Substitutions in a nanobody against a Bacillaceae endospore appendage protein

The surface covered by this nanobody is a patch of strands and bordering loops on an endospore appendages core domain-containing protein from Bacillaceae. It mixes acidic, polar and aliphatic side chains.

Target sequence: MSNEYEKYCPDLTTPPGCPDIFPRPPKPPRPPKKLKRPISDEICGNISQSCNGEPVEYWRSISIENLPSGTVSVVNKSDCTMIVNADLDGDGIADINLFIITENGQTKSATLDSISNLEIICEGDGAEKCTGTYCISLHYERFC

Starting nanobody: EVQLVESGGGLVQAGGSLRLSCVASGILTDDQQLAWYRQPPGNERDWVATIVGDFISYADSVKGRFTVSRDNAKNTLYLQMNSLEPEDTATYYCWDHNNKIWGQGTLVTVSS

Backbone model:
Amino acid sequence: MSNEYEKYCPDLTTPPGCPDIFPRPPKPPRPPKKLKRPISDEICGNISQSCNGEPVEYWRSISIENLPSGTVSVVNKSDCTMIVNADLDGDGIADINLFIITENGQTKSATLDSISNLEIICEGDGAEKCTGTYCISLHYERFC
Amino acid sequence: EVQLVESGGGLVQAGGSLRLSCVASGILTDDQQLAWYRQPPGNERDWVATIVGDFISYADSVKGRFTVSRDNAKNTLYLQMNSLEPEDTATYYCWDHNNKIWGQGTLVTVSS
């Protein structure tokens, strides 16, 4: 069931046939014209790339105007080193390093005020596979 | 505008040493993710080493022989190459991942 319901409160009225001893409560004020609603998303996926130092992007925001805040969590399931980077301002120029995971089986996480993509570089023996999982918890607002 | 200029390449005999420099036109900080790559003649560009803050990693083929260092006061990234072998012959590039900028490269030739 998609959001086909409007977020309006129903009016409370005295039932038909009852005495008018239940005065009608006042209507709540109508909400402002541009309401913002908080939204939470969780995105998880598999990491699979070569350990050759070439970056691979696993997630990006397409709607740039209001970048979400969020938490990135990455599990390294390989013997390669994972360098986990993100672009915070959406211009593609100034990636920052969130963390580096050198150990097979290790999980690291970072919480950010804004995030526009997730990029992972794996380094090691170029013939090896860099594998693992990632999860991103996102928080942003949408106008209703 | 950030630019990277490599220098220090040349001809050296096997077993010898060279020190490459990569001078940045902007200010280098410990937060920057910098790397060395090399392109052997007729081959694809291969990763050599990465430095991010205190973390340094090397390709298996160069571990123990190559050393990366950074001098932020001089805005310079270094690659010290020891015990050079003919298969180390390549054009060496520095890479600034934050700004997505390659240097122009410096040729290293190792003769047997």

Residues are numbered sequentially along each chain, not by an antibody scheme. The target's strands presented the acids Asp95, Glu119 and Glu123 alongside Thr81, Ile83, Asn85, Asn97, Ile100 and Ile121, while its loops supplied Gly53, Pro55 and Thr102. The nanobody met this patch with all three CDRs and part of its framework.

All structures and binding changes described here were computed, and none was observed experimentally. Each candidate was made from, and compared with, the best design up to that point, called the incumbent.

1. The candidate T50N/K100G, altering CDR2 and CDR3, was expected to be a much weaker binder than the starting design. The nanobody's Thr50 had hydrogen-bonded to and packed against target Glu123, and its Lys100 had formed a salt bridge with target Asp95. Glycine could not supply that charge, and asparagine changed the shape facing Glu123. No reliable complex emerged, and the loss could not be divided between the substitutions.

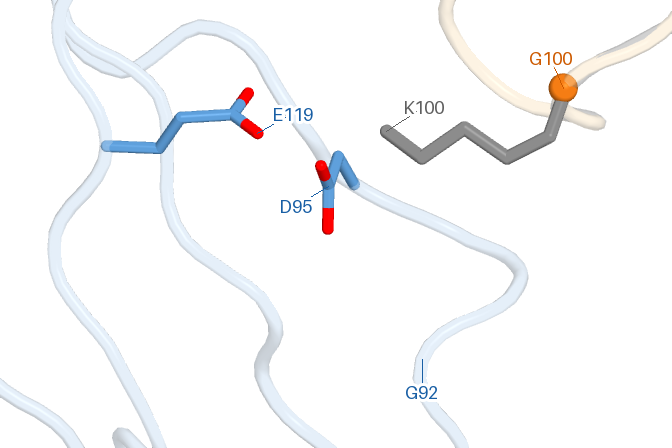
K100G overlaid on the earlier pose, with the old side chain gray, the new residue orange, and target Gly92, Asp95 and Glu119 blue. These views use one predicted model apiece and draw its polar contacts as dashes; only those that persist from model to model count as bonds in the text.

2. With K100S alone, predicted affinity was far lower. Serine is short and neutral, so it could not replace the lysine's salt bridge to target Asp95, and the nanobody's placement became uncertain. This suggested that the acidic patch favored a long, positive side chain at this CDR3 position.

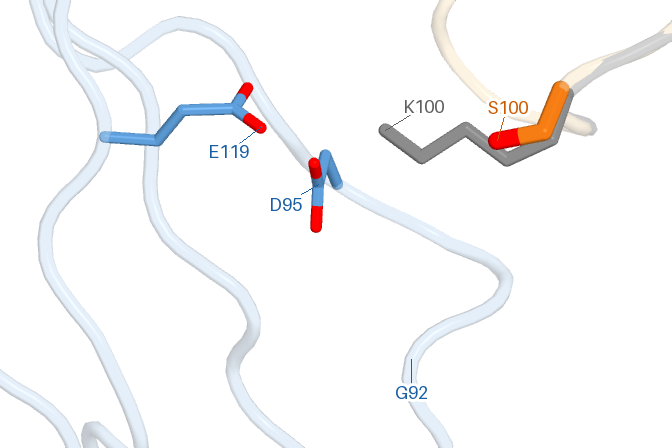
K100S overlaid on the earlier pose, near target Gly92, Asp95 and Glu119.

3. S57N, in CDR2, was expected to enhance affinity. Both the old serine and the new asparagine hydrogen-bonded to target Glu123. The longer amide may have met the carboxylate at a better angle or distance, although the contacts themselves did not explain the gain. This candidate became the incumbent.

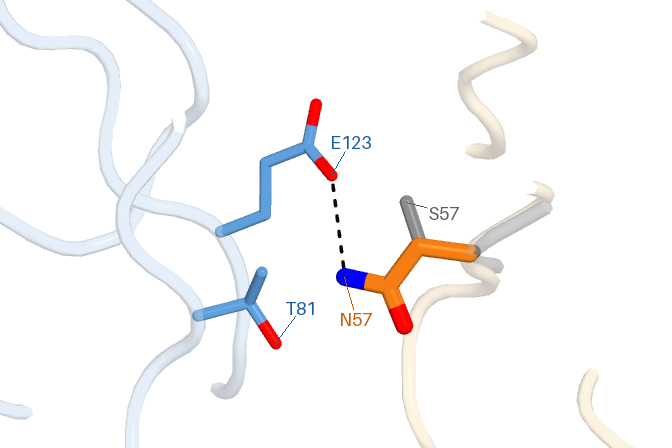
S57N beside target Thr81 and Glu123.

4. Computed binding went down sharply for the CDR2 pair T50A/V52L. Alanine lacked the hydroxyl that Thr50 had offered to target Glu123, while leucine brought a larger, differently branched side chain to where Val52 had rested against target Asn97. Either could have contributed, and the modelled complex was too uncertain to show new contacts.

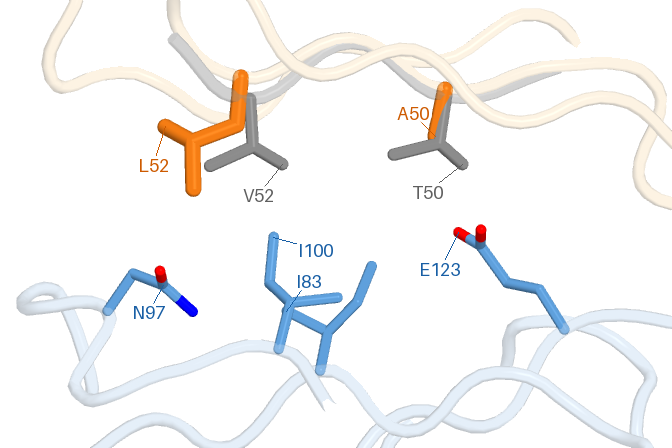
T50A/V52L overlaid on the earlier pose, with target Ile83, Asn97, Ile100 and Glu123.

5. T50D by itself was expected to reduce affinity greatly, and it left no dependable binding pose. It put a carboxylate where the threonine had hydrogen-bonded to target Glu123. Exchanging a donor for a negative charge next to an acid probably turned attraction into repulsion.

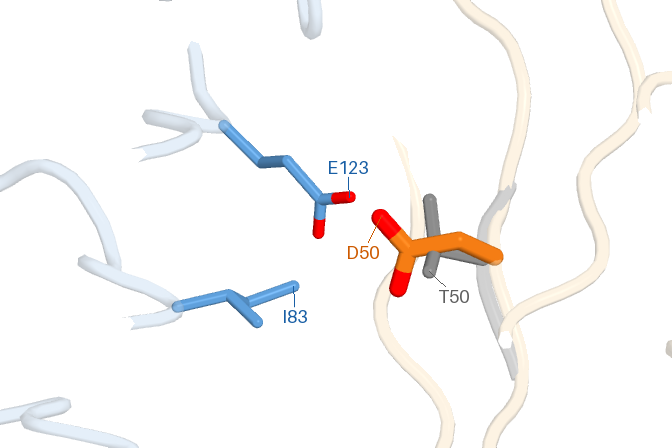
T50D overlaid on the earlier pose, near target Ile83 and Glu123.

6. For V52T/N98D, in CDR2 and CDR3, predicted affinity was much lower. Threonine kept the shape of Val52 but added polarity where it had packed against target Asn97. The nanobody's Asn98 had hydrogen-bonded to the backbone of target Asp95, and aspartate there plausibly brought like charges together. With two changes and no settled pose, the cause remained open.

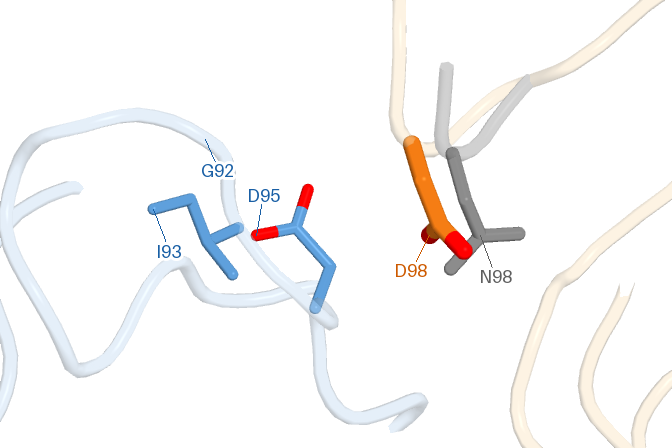
N98D with target Gly92, Ile93 and Asp95.

7. N57T/N98M was expected to give a weaker binder. In CDR2, Thr57 kept the hydrogen bond to target Glu123 and added packing against target Thr81. In CDR3, Met98 lay against target Asp95, Ile96 and Asn97 but lost the asparagine's backbone hydrogen bond. The extra packing may not have repaid that loss, though neither substitution was tested alone.

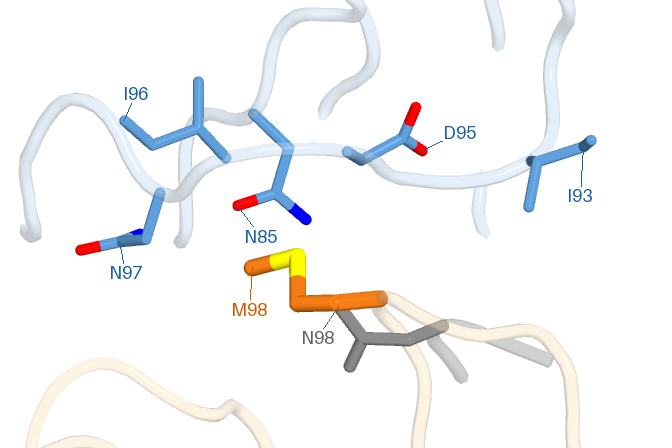
N98M alongside target Asn85, Ile93, Asp95, Ile96 and Asn97.

8. The single CDR2 substitution F55V sent computed binding steeply down. The phenylalanine ring had covered target Thr81, Ile100 and Thr102, and with valine the nanobody could not be placed with confidence. Valine is also hydrophobic, so the likely problem was its lack of reach and breadth across those three residues.

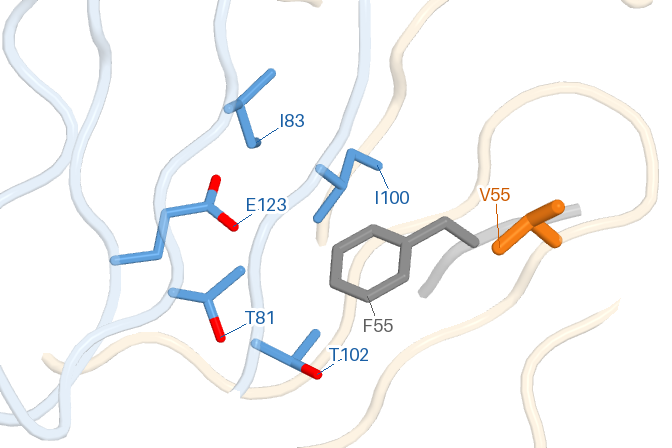
F55V with target Thr81, Ile83, Ile100, Thr102 and Glu123.

9. Predicted affinity was far lower with T50N/N57A. The incumbent's Thr50 and Asn57 had both hydrogen-bonded to target Glu123, so this candidate disturbed two CDR2 partners of one carboxylate. Alanine had no side-chain donor, and asparagine at position 50 may have held its donor in an unsuitable place. The pose was unresolved, as were the separate effects.

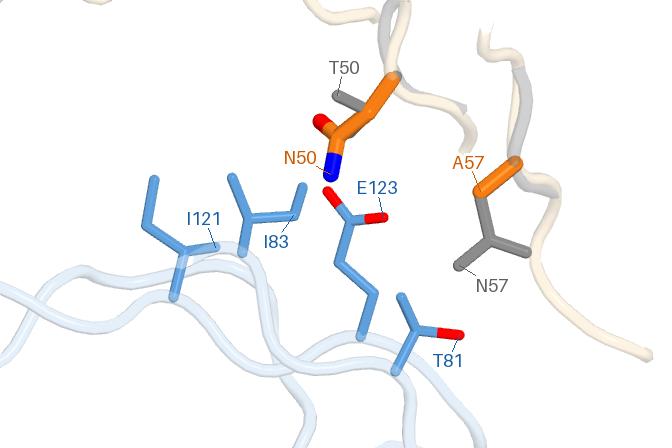
T50N/N57A overlaid on the earlier pose, with target Thr81, Ile83, Ile121 and Glu123.

10. T50M was expected to be a far weaker binder. Methionine could not reproduce the threonine's hydrogen bond to target Glu123, and its length may have crowded a site that several nanobody side chains shared. No trustworthy arrangement of the two proteins was found.

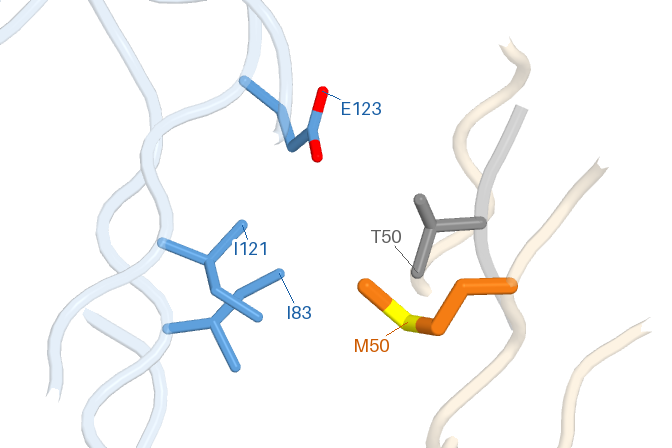
T50M near target Ile83, Ile121 and Glu123.

11. With T50V, computed binding again went down by a large margin. Val50 lost both the hydrogen bond and the packing with target Glu123, and only grazed target Ile83. The interface shifted around it: framework Tyr37 gained a hydrogen bond to Glu123, Val52 reached target Ile100, and His97 of CDR3 lost its packing on target Pro55. Because valine is nearly threonine's shape, with a methyl in place of the hydroxyl, this was the clearest sign that the hydroxyl mattered.

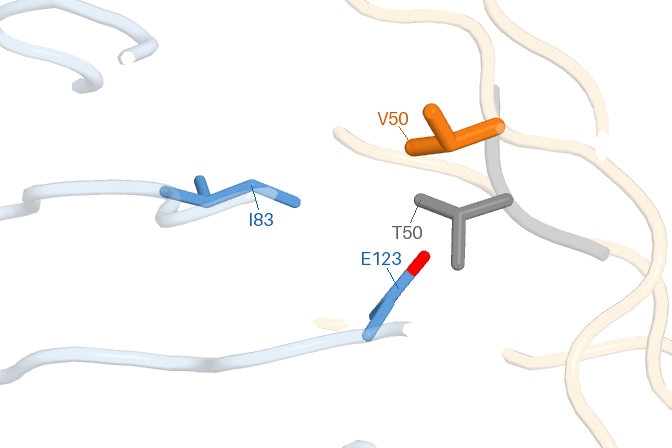
T50V between target Ile83 and Glu123.

12. Q33N/V52S, in CDR1 and CDR2, was expected to reduce affinity substantially. The nanobody's Gln33 had hydrogen-bonded to target Asn85, and the shorter asparagine may have fallen short of it. Serine removed much of the nonpolar surface that Val52 had laid against target Asn97. The resulting pose was unreliable, and neither explanation could be singled out.

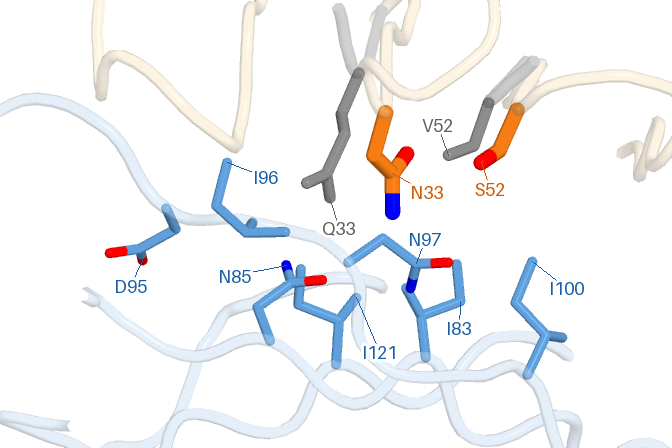
Q33N/V52S with target Ile83, Asn85, Asn97 and Ile100 among the surrounding residues.

13. Predicted affinity was higher for L28I/K100R. Position 28, in CDR1, had no persistent target contact with either side chain. In the incumbent, Lys100 was now paired with target Glu119 rather than Asp95, and Arg100 kept that salt bridge, while nearby Asn98 gained packing against target Asp95. Arginine's broad guanidinium group suits a carboxylate, but an indirect contribution from Ile28 could not be excluded. Both substitutions passed into the new incumbent.

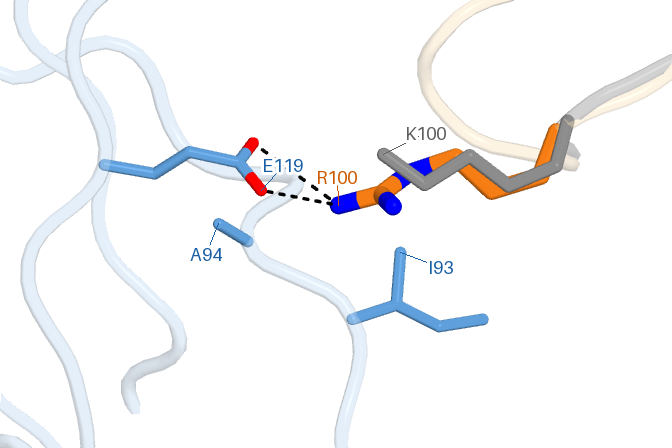
K100R with target Ile93, Ala94 and Glu119.

14. The candidate T50L/R100L was expected to bind much more weakly. It replaced two polar contacts with hydrocarbon: the hydrogen bond from Thr50 to target Glu123 and the salt bridge from Arg100 to target Glu119. Leucine could satisfy neither acid, and no convincing complex formed in the calculation. Earlier single substitutions suggested that both changes were costly.

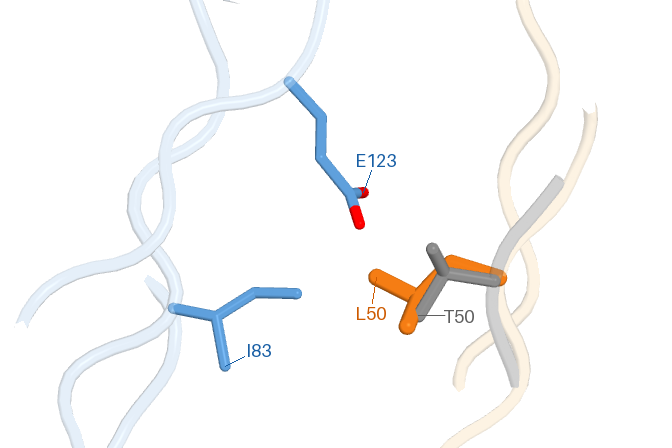
T50L overlaid on the earlier pose, near target Ile83 and Glu123.

15. Computed binding fell heavily with Q33F/N98H. In CDR1, Phe33 gave up the hydrogen bond to target Asn85 and packed against target Ile83 and Ile121. In CDR3, His98 still packed against and hydrogen-bonded to target Asp95, though the asparagine's bond had been to the backbone. These contacts did not account for so large a drop; one or both rings may have been too bulky.

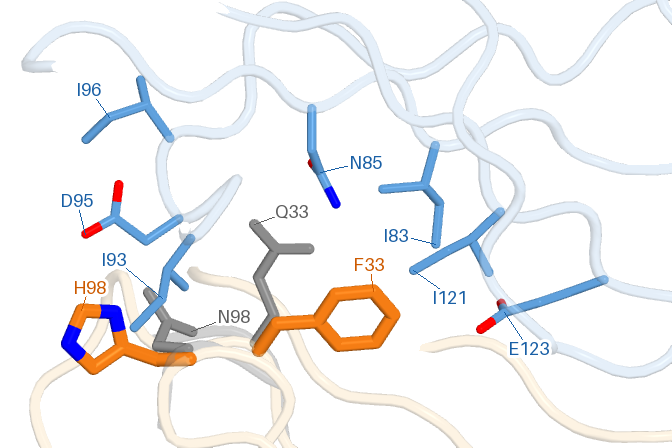
Q33F/N98H among target residues including Ile83, Asn85, Asp95 and Ile121.

16. Q33L/V52I was expected to be a stronger binder. Leu33 exchanged the glutamine's hydrogen bond to target Asn85 for packing against target Ile83, a natural partner for an aliphatic side chain. Ile52 stayed against target Asn97, keeping valine's branching while adding one carbon. Closer nonpolar fit was a plausible reason, although the gain could not be assigned to either position. The pair was carried forward as the incumbent.

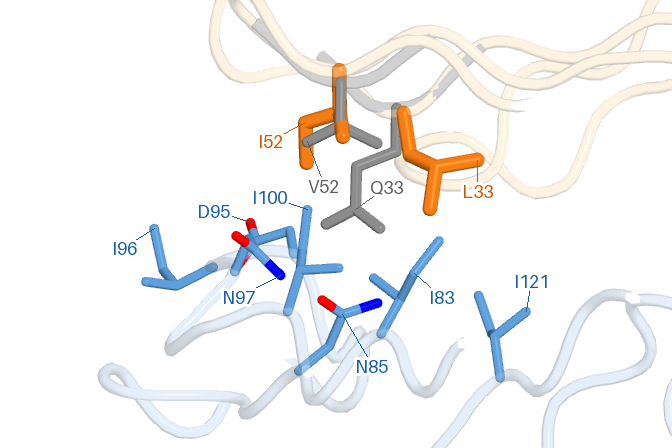
Q33L/V52I among target residues including Ile83, Asn85, Asn97 and Ile100.

17. For T50H/H97K, predicted affinity was far lower. Histidine put a ring where the small Thr50 had bonded to target Glu123. In CDR3, His97 had packed against target Pro55 and Ile121 while hydrogen-bonding to target Glu119; lysine offered a charge for the acid but no flat surface for the other two. The pose was in doubt, and the accompanying change at position 50 prevented a verdict on lysine.

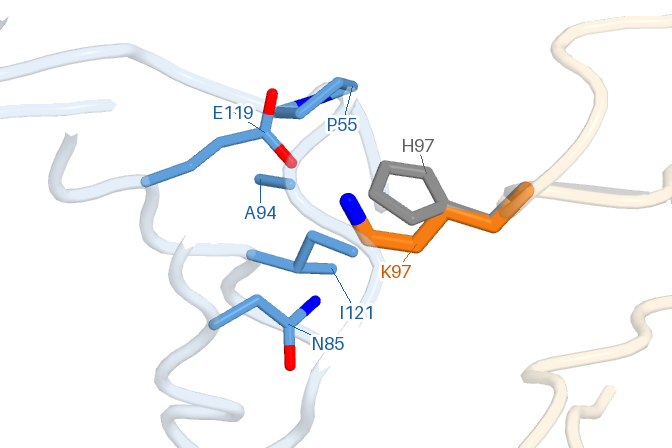
H97K overlaid on the earlier pose, with target Pro55, Asn85, Ala94, Glu119 and Ile121.

18. I56T/N99R left computed binding essentially unchanged. Neither position 56 in CDR2 nor position 99 in CDR3 made lasting contact with the target, before or after. The added positive charge found no acidic partner, which may explain why it brought no evident benefit. The incumbent was retained.

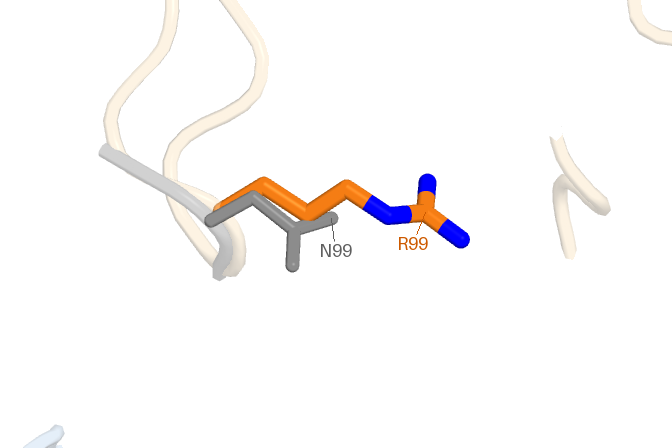
N99R, with no target residue close enough to be drawn.

The best design overall was candidate 16, carrying L28I/Q33L/V52I/S57N/K100R. Its predicted affinity was much higher than that of the starting nanobody, and its interface was modelled with confidence.

Final nanobody: EVQLVESGGGLVQAGGSLRLSCVASGIITDDQLLAWYRQPPGNERDWVATIIGDFINYADSVKGRFTVSRDNAKNTLYLQMNSLEPEDTATYYCWDHNNRIWGQGTLVTVSS

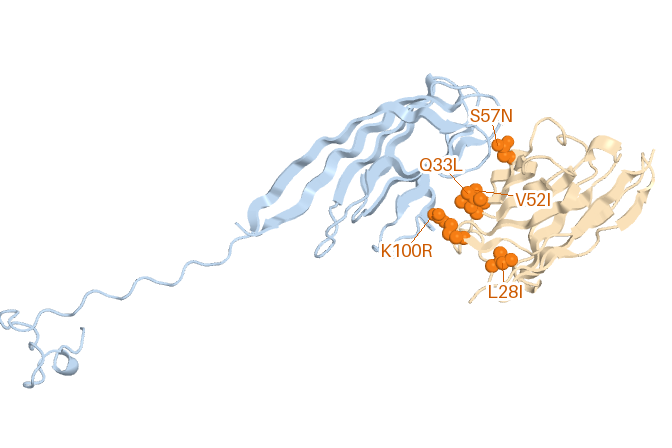
The whole final complex, with the target pale blue, the nanobody pale orange, and side chains that differ from the start as orange spheres.

The predictions favored a binder that gave the target's acids well-placed partners. Target Glu123 took hydrogen bonds from the nanobody's Trp47, Thr50 and Asn57. Position 50 appeared to need threonine's small size and hydroxyl, since every candidate that replaced it had much lower predicted affinity, and asparagine was preferred to serine at 57. Target Glu119 paired with His97 and Arg100, with a long, positive side chain favored at 100. The best design also kept Asn98 on the backbone of target Asp95 and framework Tyr37 on the backbone of target Gly53, although Tyr37 was never varied.

Around these polar contacts, the predictions favored fitted packing: the broad ring of Phe55 over target Thr81, Ile100 and Thr102, the His97 ring against target Pro55 and Ile121, and the medium-sized aliphatic pair Leu33 and Ile52 against target Ile83 and Asn97. They argued against acidic or purely nonpolar residues at 50 and against small ones at 55 or 100. With less certainty, because the substitutions came in pairs, they also disfavored polar residues at 52, an aromatic ring at 33 and replacement of Asn98. Additional contacts were no guarantee of higher predicted affinity, particularly when they came with extra bulk or the loss of a hydrogen bond.